# Antibody Replacements Across the Hfq Surface

The target was the bacterial RNA-binding protein Hfq.

Target sequence: MAERSQHLQDQFLNAVRKQKISLTIFLVNGVKLTGIVSSFDNFCVLLRRDGHSQLVYKHAISTIMPSQAVQMFEGEESE

Starting heavy and light chains, numbered sequentially along each chain: VH: QVQLVQSGAEVKKPGASVKVSCKASGYTFTKYWINWVRQATGQGLEWMGGMLASIKKVGYAQKFQGRVTMTTNTAISTAYMELSSLRSEDTAVYYCVREGDDDNVYIDSVILDPWGQGTLVTVSS VL: QSVLTQPPSASGTPGQRVTISCSGSSSNIGLSGVSWYQQLPGTAPKLLIYSDNKRASGVPDRFSGSKSGTSASLAIGGLQSEDEADYYCAAEDDALDGEIVFGGGTRLTVL

The predicted pose of the binder on its target:
Amino acid sequence: MAERSQHLQDQFLNAVRKQKISLTIFLVNGVKLTGIVSSFDNFCVLLRRDGHSQLVYKHAISTIMPSQAVQMFEGEESE
Amino acid sequence: QVQLVQSGAEVKKPGASVKVSCKASGYTFTKYWINWVRQATGQGLEWMGGMLASIKKVGYAQKFQGRVTMTTNTAISTAYMELSSLRSEDTAVYYCVREGDDDNVYIDSVILDPWGQGTLVTVSS
Amino acid sequence: QSVLTQPPSASGTPGQRVTISCSGSSSNIGLSGVSWYQQLPGTAPKLLIYSDNKRASGVPDRFSGSKSGTSASLAIGGLQSEDEADYYCAAEDDALDGEIVFGGGTRLTVL
């Protein structure tokens, strides 16, 4: 299904959330945001920095750059 | 069986350092955060910090920044917490605890399971 | 003072239902799932509830959790003498840059 075939996006966002990796999010309008993902859904990412949270709409994002390498698939076990 | 086994009790003098070990078994050690939580006698739980070995990331509670160091030896699946410049107020039981999670995308809860058995550190002159 | 506020004590008699509250803020309970821990005397804490209302493996269904806004609650139905313990809530706090915060603990006495 279309949403299930988007699992790379979900895997990436969940990995950075679990690993608490700081991100730089580049918006399509040229604005740059930094912070840690605290939550996300199909439409939005909740970005946290210095005790403040921003709701970022996914369609406004052009690129996400993590501050360090992200562990994506290591140690995954099938059921 | 997922298990965390900690090193034995320690008695220290003020100004010294202590290093507590936590050996993990029954799961992929590098995949999960290991946190350290302490509890003074008759007091509540206090988070000190945590480490994720796969990316060598640490996060320390602001209260302990500058006095605590958390490290791992992945070859033996062991985490360490070192606390320096000890004071009598640091007398407590120190726990290591795995931060577990199911891989559900929408779960945003802290899950501390399992806990080590605890290590009593007594600071007295 | 703890970021999450719990009553310092609670009590009940066998068979009763007791509740233990946990008050937080929009930066913690309002955004983070709440977990609950039981600590029997002389032992390490044990996970009871995670994600507000999900029981950990092996936890009896007389333990239940709930959340409303920035407050969470642990309910213990059919109270038993072995439920006499300290109970802690926990969450992540965005205002503390994702630190794990605990409630101050509630000592439950079974009369």

Every structure and every binding change below was computed by a structure prediction model, whose own estimate of the interface was used to judge each variant; nothing was measured.

## Heavy-chain CDR-H2 at Gln19 and Gln68

Trial 1 made one replacement in the starting design, heavy-chain I55T. In this first template, Ile55 sat in CDR-H2, where its side chain packed against target Gln19 and Ile21 and its backbone hydrogen-bonded to Gln68. Scored against the template, I55T gave a predicted loss, and the template was kept. The model did not settle on a reliable position for Thr55, so its new contacts are unknown. A likely reason is that threonine is smaller and more polar than isoleucine, and so offers less to Ile21.

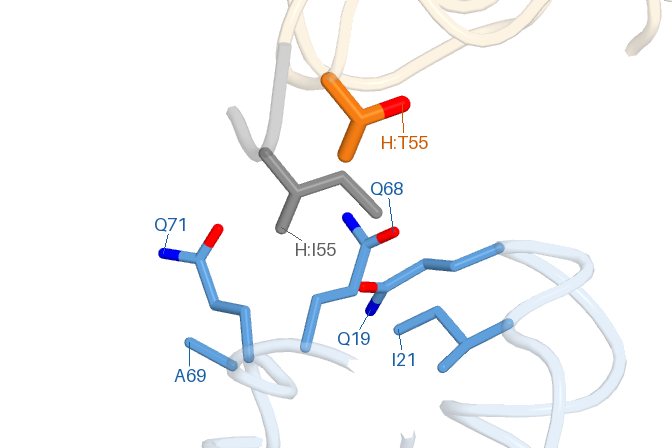
Heavy-chain I55T, with the old side chain in gray, the new one in orange and target residues Gln19, Ile21, Gln68, Ala69 and Gln71 in blue. Dashes in these pictures mark polar contacts in a single prediction; the text follows the consensus of the predictions, so the two can differ.

## CDR-H3 and CDR-L3 along the basic residues

Trial 2 paired heavy-chain I107T with light-chain E92P. Ile107, in CDR-H3, made a backbone hydrogen bond to target Arg17, while Glu92, in CDR-L3, formed a salt bridge with Lys20. From what the model says, the pair likely had no effect on binding, and the template stayed as it was. Thr107 made only slight contact with Arg17 and Ser38, and Pro92 had no lasting contact. Heavy-chain Asp101 gained a salt bridge with Lys18, which may have offset the charge pairing lost at position 92.

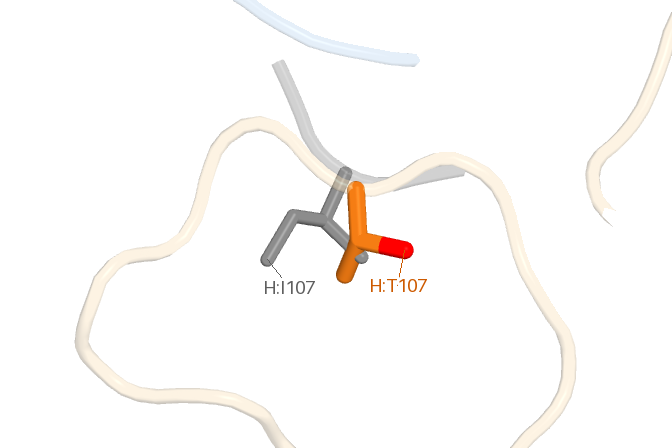
Heavy-chain I107T, with the old binder laid onto the new pose and no target residue close enough to be drawn.

Trial 3 combined heavy-chain E99K with light-chain G98A. Glu99, in CDR-H3, formed a salt bridge with target Lys20; Gly98, in CDR-L3, just grazed Arg48. In silico, this pair should not alter affinity for the target, so neither replacement was carried forward. Lys99 held no steady contact, as might be expected when one positive charge faces another. Ala98 now packed against Lys20, but heavy-chain Val105 lost its packing on Phe40. The contacts do not fully explain the even result.

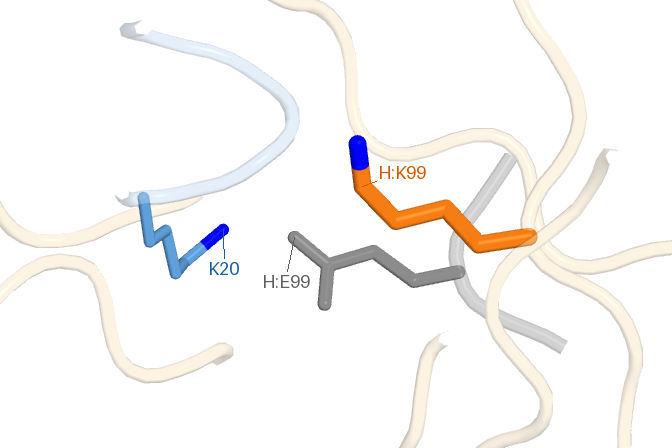
Heavy-chain E99K beside target residue Lys20.

Trial 4 joined heavy-chain D101E and light-chain D97E. Asp101 formed a salt bridge with target Arg17 and packed against Lys18, whereas Asp97 had only marginal contact with Arg48 and Asp50. The paired variant was expected to leave affinity for the target intact, and the template was unchanged. Neither glutamate was placed reliably, so contacts cannot be compared. Both replacements preserved a negative charge, which is consistent with the small effect.

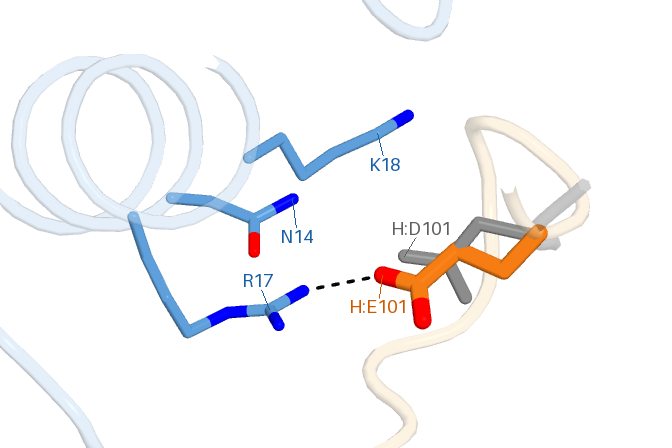
Heavy-chain D101E beside target residues Asn14, Arg17 and Lys18.

## CDR-H1, CDR-H2 and CDR-L1 around Gln19 and Ser38

Trial 5 paired heavy-chain K31R, in CDR-H1, with heavy-chain L52T, in CDR-H2. Lys31 lightly touched target Glu76, and Leu52 packed against Gln19. The model's prediction for this variant was plain: it binds the target worse than the template, which was retained. Neither new side chain had a dependable modelled position. K31R kept the positive charge, while L52T removed much of a hydrophobic side chain, so the second change is the easier one to suspect. The trial did not separate them.

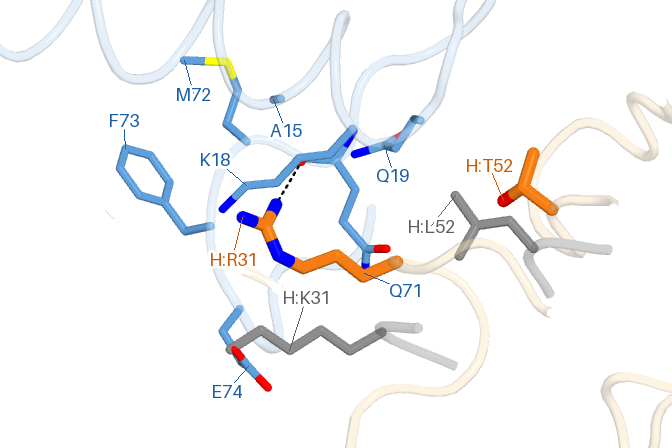
Heavy-chain K31R and L52T beside target residues Ala15, Lys18, Gln19, Gln71, Met72, Phe73 and Glu74.

Trial 6 brought together heavy-chain S54L and light-chain S32L. Ser54, in CDR-H2, made slight contact with target Gln71; Ser32, in CDR-L1, had no steady contact. The double variant was predicted to bind the target more avidly than the running best, and both replacements entered the template. The pose shifted. Leu54 packed against Gln19 and Gln71, Leu32 packed against Ser38, and the backbone of heavy-chain Asp101 gained a hydrogen bond to Lys18. The larger leucine side chains probably helped by covering more of the target, though their separate contributions are unknown.

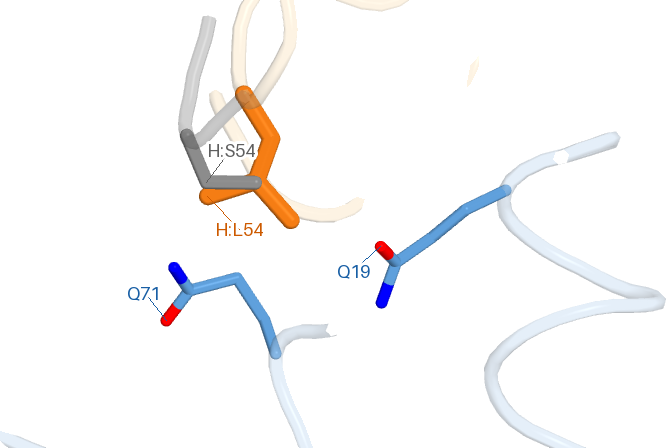
Heavy-chain S54L beside target residues Gln19 and Gln71.

Trial 7 tested heavy-chain L52E with heavy-chain L54I. In the template, Leu52 packed against target Gln19, and Leu54 covered both Gln19 and Gln71. Scored together, the two replacements gave a large predicted loss, and the template stood. The model gave no trustworthy placement for either new residue. L52E put a charge where a hydrophobic side chain had been, a likely source of trouble, but L54I may also have contributed.

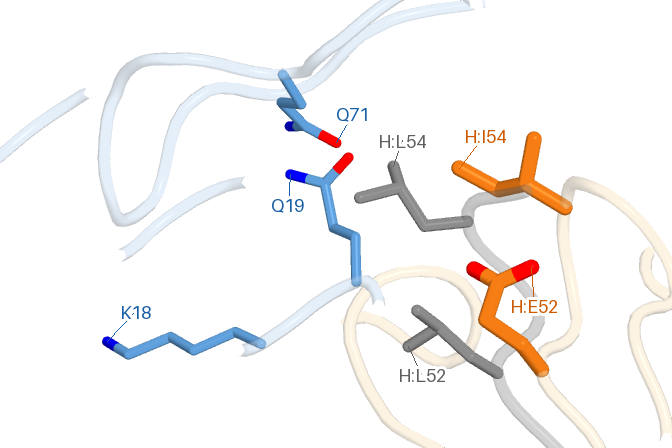
Heavy-chain L54I and L52E beside target residues Lys18, Gln19 and Gln71.

## CDR-H2 over Lys20

Trial 8 tested heavy-chain K57N alone. Lys57, in CDR-H2, packed against target Lys20. From the model's output, K57N likely had no effect on binding, and Lys57 remained in the template. The Asn57 side chain hydrogen-bonded to the backbone of Gln19 and Lys20. Elsewhere, heavy-chain Asp108 gained packing and a salt bridge with Arg17, and light-chain Asp94 gained a hydrogen bond to Ser38. In exchange, Leu54 lost Gln19, Asp101 lost its backbone hydrogen bond to Lys18, and Asp94 lost its salt bridge with Arg48. These gains and losses may have cancelled.

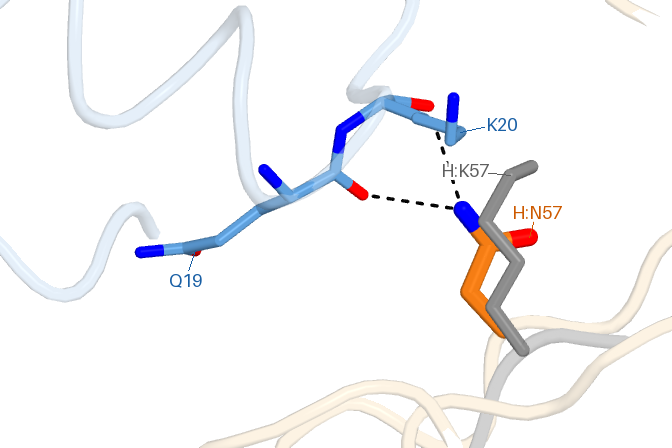
Heavy-chain K57N beside target residues Gln19 and Lys20.

Trial 9 combined heavy-chain L54P with heavy-chain K57R. Leu54 packed against target Gln19 and Gln71, and Lys57 against Lys20. In silico, this variant should lower affinity for the target, so the template was kept. Neither new residue was modelled with confidence. Proline has a smaller hydrophobic side chain than leucine and may have covered the two glutamines less well; arginine retained the positive charge at position 57. The pairing leaves the cause open.

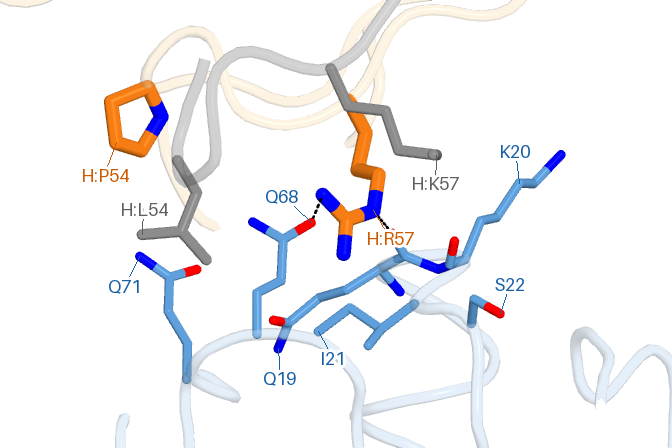
Heavy-chain K57R and L54P beside target residues Gln19, Lys20, Ile21, Ser22, Gln68 and Gln71.

## CDR-H3 and CDR-L3 near Phe40 and Arg48

Trial 10 paired heavy-chain Y106H with light-chain D94S. Tyr106, in CDR-H3, hydrogen-bonded to target Asp10 and Asn42 and packed against Phe40 and Asp41. Asp94, in CDR-L3, packed against Arg48, formed a salt bridge with it and hydrogen-bonded to Ser53. The pair was expected to leave affinity for the target intact, and the template did not change. His106 only brushed Ser39, and Ser94 kept just the packing on Arg48. Asp101 exchanged its backbone hydrogen bond to Lys18 for packing on that residue. So much lost contact would suggest a weaker variant, and the model's contacts do not show why it held level.

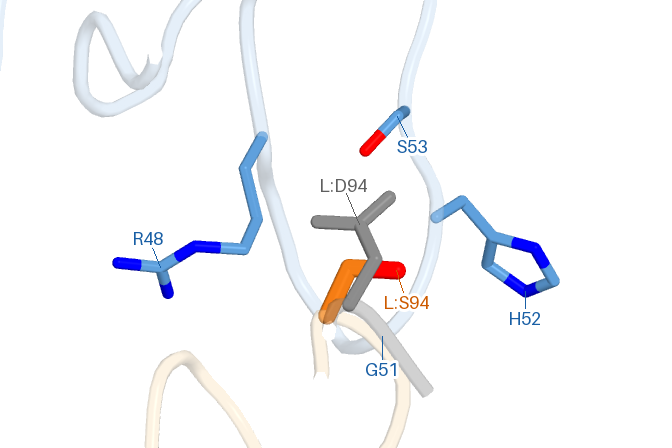
Light-chain D94S beside target residues Arg48, Gly51, His52 and Ser53.

Trial 11 introduced two tryptophans in CDR-H3, heavy-chain E99W and I107W. Glu99 formed a salt bridge with target Lys20, and Ile107 had slight contact with Arg17. By the model's estimate, the variant binds the target about the same as the template, which was retained. The pose shifted, with Trp99 packing against Lys20 and Trp107 against Leu46. Asp102 gained a salt bridge with Arg17, Tyr106 a backbone hydrogen bond to Ser39, and Asp108 packing on Arg17. Leu54 lost Gln19, Lys57 lost Lys20, and Asp101 lost its backbone hydrogen bond to Lys18. The broad tryptophan side chains may have made up for the lost contacts.

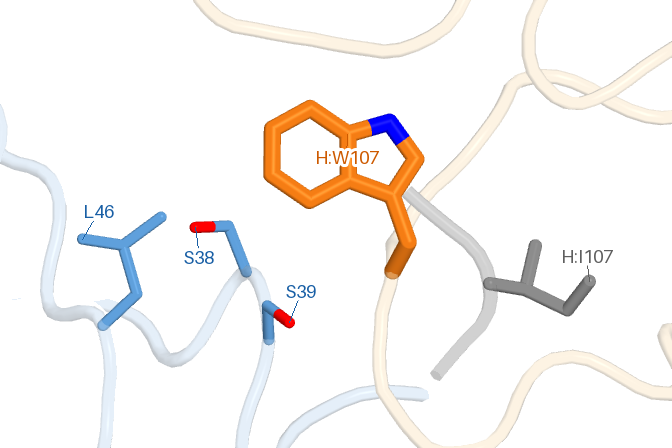
Heavy-chain I107W, with the old binder laid onto the new pose, beside target residues Ser38, Ser39 and Leu46.

Trial 12 joined heavy-chain I107N and light-chain D97Y. Ile107 lightly touched target Arg17, while Asp97, in CDR-L3, formed a salt bridge with Arg48. The variant was predicted to bind the target about as well as the running best, and neither replacement was adopted. The pose moved, leaving both new residues without steady contact. Heavy-chain Asp101 packed against Lys18 but lost its backbone hydrogen bond there, and Leu54 lost Gln19. Light-chain Asp94 exchanged a hydrogen bond to Ser53 for one to the backbone of Asp50. A new salt bridge between heavy-chain Asp108 and Arg17 may have compensated for the one lost at Arg48.

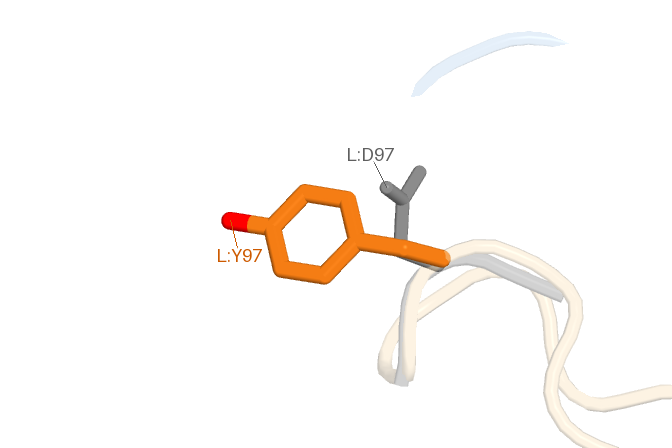
Light-chain D97Y, with the old binder laid onto the new pose and no target residue close enough to be drawn.

## CDR-L1 beside Ser38 and Leu46

Trial 13 replaced two neighbors in CDR-L1, light-chain L31F and L32Y. Leu31 packed against target Leu46, and Leu32 against Ser38. Scored as a pair, they gave a predicted loss, and both leucines stayed in the template. Neither aromatic residue was positioned reliably. The bulkier rings may have fitted less well than leucine, but the trial cannot say which one mattered.

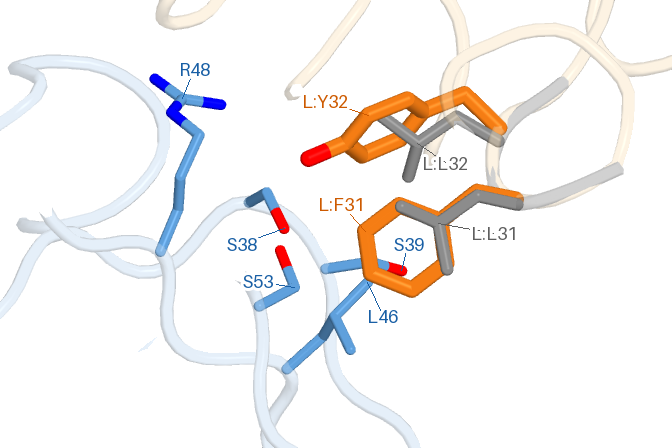
Light-chain L31F and L32Y, with the variant laid onto the earlier design's pose, beside target residues Ser38, Ser39, Leu46, Arg48 and Ser53.

Trial 14 made the single replacement light-chain G33L, also in CDR-L1. Gly33 had no steady contact with the target. From what the model says, G33L likely enhances binding, and it was carried forward. Leu33 did not touch the target steadily either, but the pose shifted around it. Heavy-chain Leu54 exchanged Gln19 for Phe73, the Lys57 side chain hydrogen-bonded to the backbone of Lys20, and Asp101 exchanged its backbone hydrogen bond to Lys18 for packing. Tyr106 lost Asp41. The benefit therefore appears indirect, perhaps helped by the new hydrophobic contact between Leu54 and Phe73.

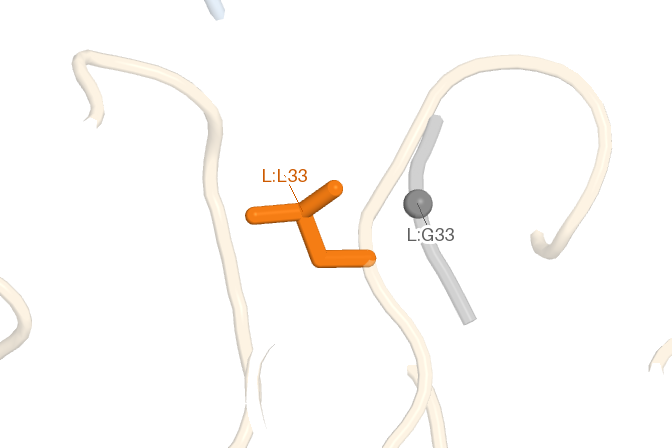
Light-chain G33L, with no target residue close enough to be drawn.

## CDR-H2 and CDR-H3 from Phe73 to Phe40

Trial 15 combined heavy-chain L54I with heavy-chain Y106E. Leu54 packed against target Gln71 and Phe73. Tyr106 packed against Asp10, Asn14 and Phe40 and shared a backbone-to-backbone hydrogen bond with Phe40. In silico, the pair should lower affinity for the target by a large margin, and the template was kept. In the shifted pose, Ile54 kept Gln71 but not Phe73, and Glu106 barely reached Lys18. Ile107 gained packing on Phe40 and Asp108 a hydrogen bond to Ser39, but Asp108 lost its packing on Arg17, its salt bridge with Lys20 and its backbone pairing with Ser38. Glutamate lacks tyrosine's aromatic ring and would bring negative charge toward Asp10, a plausible though unisolated cause.

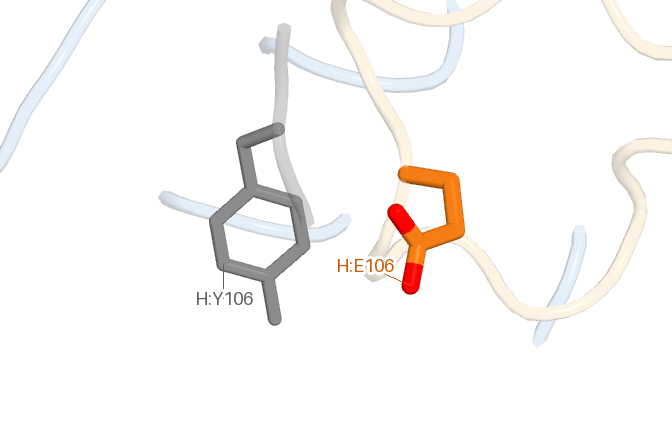
Heavy-chain Y106E, with the old binder laid onto the new pose and no target residue close enough to be drawn.

Trial 16 paired heavy-chain L54I with heavy-chain D103G. Leu54 again packed against target Gln71 and Phe73, and Asp103, in CDR-H3, formed a salt bridge with Lys18. This variant was expected to lower affinity for the target, so the template remained in place. Ile54 kept only Gln71. Gly103 made a backbone hydrogen bond to Lys18, and the backbone of Ile55 gained one to Gln68, while Asp101 lost its packing on Lys18. Glycine has no charge to pair with Lys18, which may account for part of the loss.

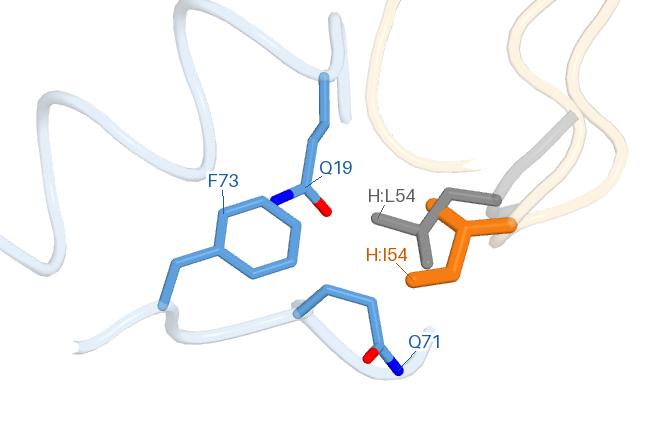
Heavy-chain L54I beside target residues Gln19, Gln71 and Phe73.

Trial 17 returned to heavy-chain K57N, now with heavy-chain G100I. The Lys57 side chain packed against target Lys20 and hydrogen-bonded to its backbone; Gly100, in CDR-H3, had no steady contact. The model's verdict on this variant was that it binds the target better, and both replacements joined the template. The Asn57 side chain hydrogen-bonded to the backbone of Gln19 and Lys20, while Ile100 stayed clear of the target. Light-chain Glu92 gained a salt bridge with Arg48, and Asp101 lost one with Lys18. K57N alone had been neutral in an earlier template, so G100I or the changed background may have mattered.

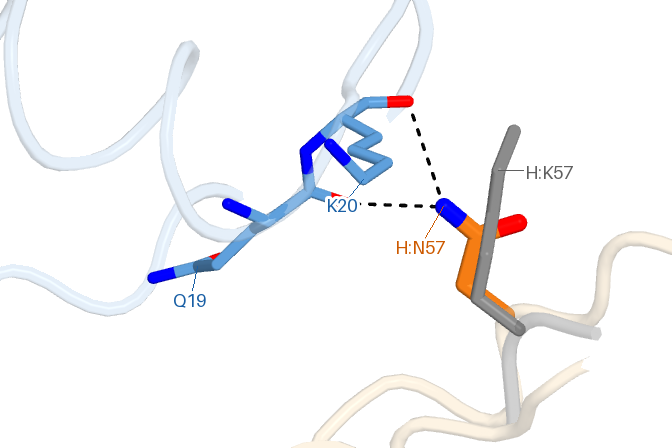
Heavy-chain K57N beside target residues Gln19 and Lys20.

Trial 18 tested heavy-chain N57Q with heavy-chain D108L. The Asn57 side chain hydrogen-bonded to the backbone of target Gln19 and Lys20. Asp108, in CDR-H3, packed against Arg17 and Ser38, formed salt bridges with Arg17 and Lys20, and shared a backbone-to-backbone hydrogen bond with Ser38. The variant was predicted to bind the target far less avidly than the running best, and it was not adopted. Gln57 kept only the Lys20 backbone. Leu108 kept its packing and backbone bond but, being uncharged, lost both salt bridges, a likely contributor. Asp103 gained a salt bridge with Lys18, and Ile55 exchanged Gln19 for Gln68. In the light chain, Leu32 lost Ser38 and Asp97 lost a backbone hydrogen bond to Arg48.

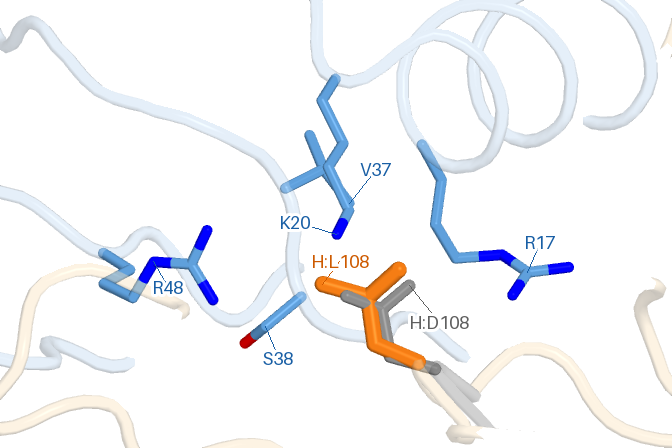
Heavy-chain D108L beside target residues Arg17, Lys20, Val37, Ser38 and Arg48.

## The selected design

The best design was the template from trial 17. It carried heavy-chain S54L, K57N and G100I with light-chain S32L and G33L, and was predicted to bind far better than the starting design.

Final heavy and light chains: VH: QVQLVQSGAEVKKPGASVKVSCKASGYTFTKYWINWVRQATGQGLEWMGGMLALIKNVGYAQKFQGRVTMTTNTAISTAYMELSSLRSEDTAVYYCVREIDDDNVYIDSVILDPWGQGTLVTVSS VL: QSVLTQPPSASGTPGQRVTISCSGSSSNIGLLLVSWYQQLPGTAPKLLIYSDNKRASGVPDRFSGSKSGTSASLAIGGLQSEDEADYYCAAEDDALDGEIVFGGGTRLTVL

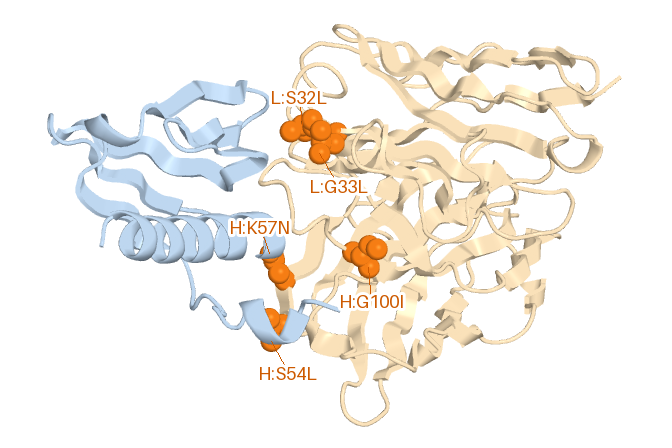
The whole final complex, with the target in pale blue, the binder in pale orange and the side chains that differ from the start as orange spheres.

## What the Hfq surface wants from a binder

The predictions favor hydrophobic side chains in CDR-H2. Ile55 has the clearest support, since I55T alone was a loss. Leu52 packs against Gln19, and both variants that replaced it fell. Leu54 arrived in an improving pair, and every variant that changed it to isoleucine or proline lost, though always alongside another replacement. At heavy-chain position 57, asparagine can reach the backbone of Gln19 and Lys20, but its benefit depended on the background or on G100I.

The basic residues Arg17, Lys18, Lys20 and Arg48 suit acidic partners. Heavy-chain Asp108 and Asp103 look most worth keeping, although each was tested only in a pair. Other charged positions appear more forgiving: paired changes at heavy-chain Glu99 and light-chain Glu92, Asp94 and Asp97 were neutral, as was the charge-preserving D101E.

Near Phe40, Tyr106 is the safer choice. Glutamate there belonged to a much weaker variant, whereas histidine belonged to a neutral one. In CDR-L1, leucines at positions 31 and 32 are favored over the aromatic pair tested, and Leu33 helped without touching the target.

The predictions therefore advise against placing charge at heavy-chain position 52, trimming the hydrophobic CDR-H2 contacts or removing the acid at position 108. Where replacements were tested together, their separate effects still need to be resolved.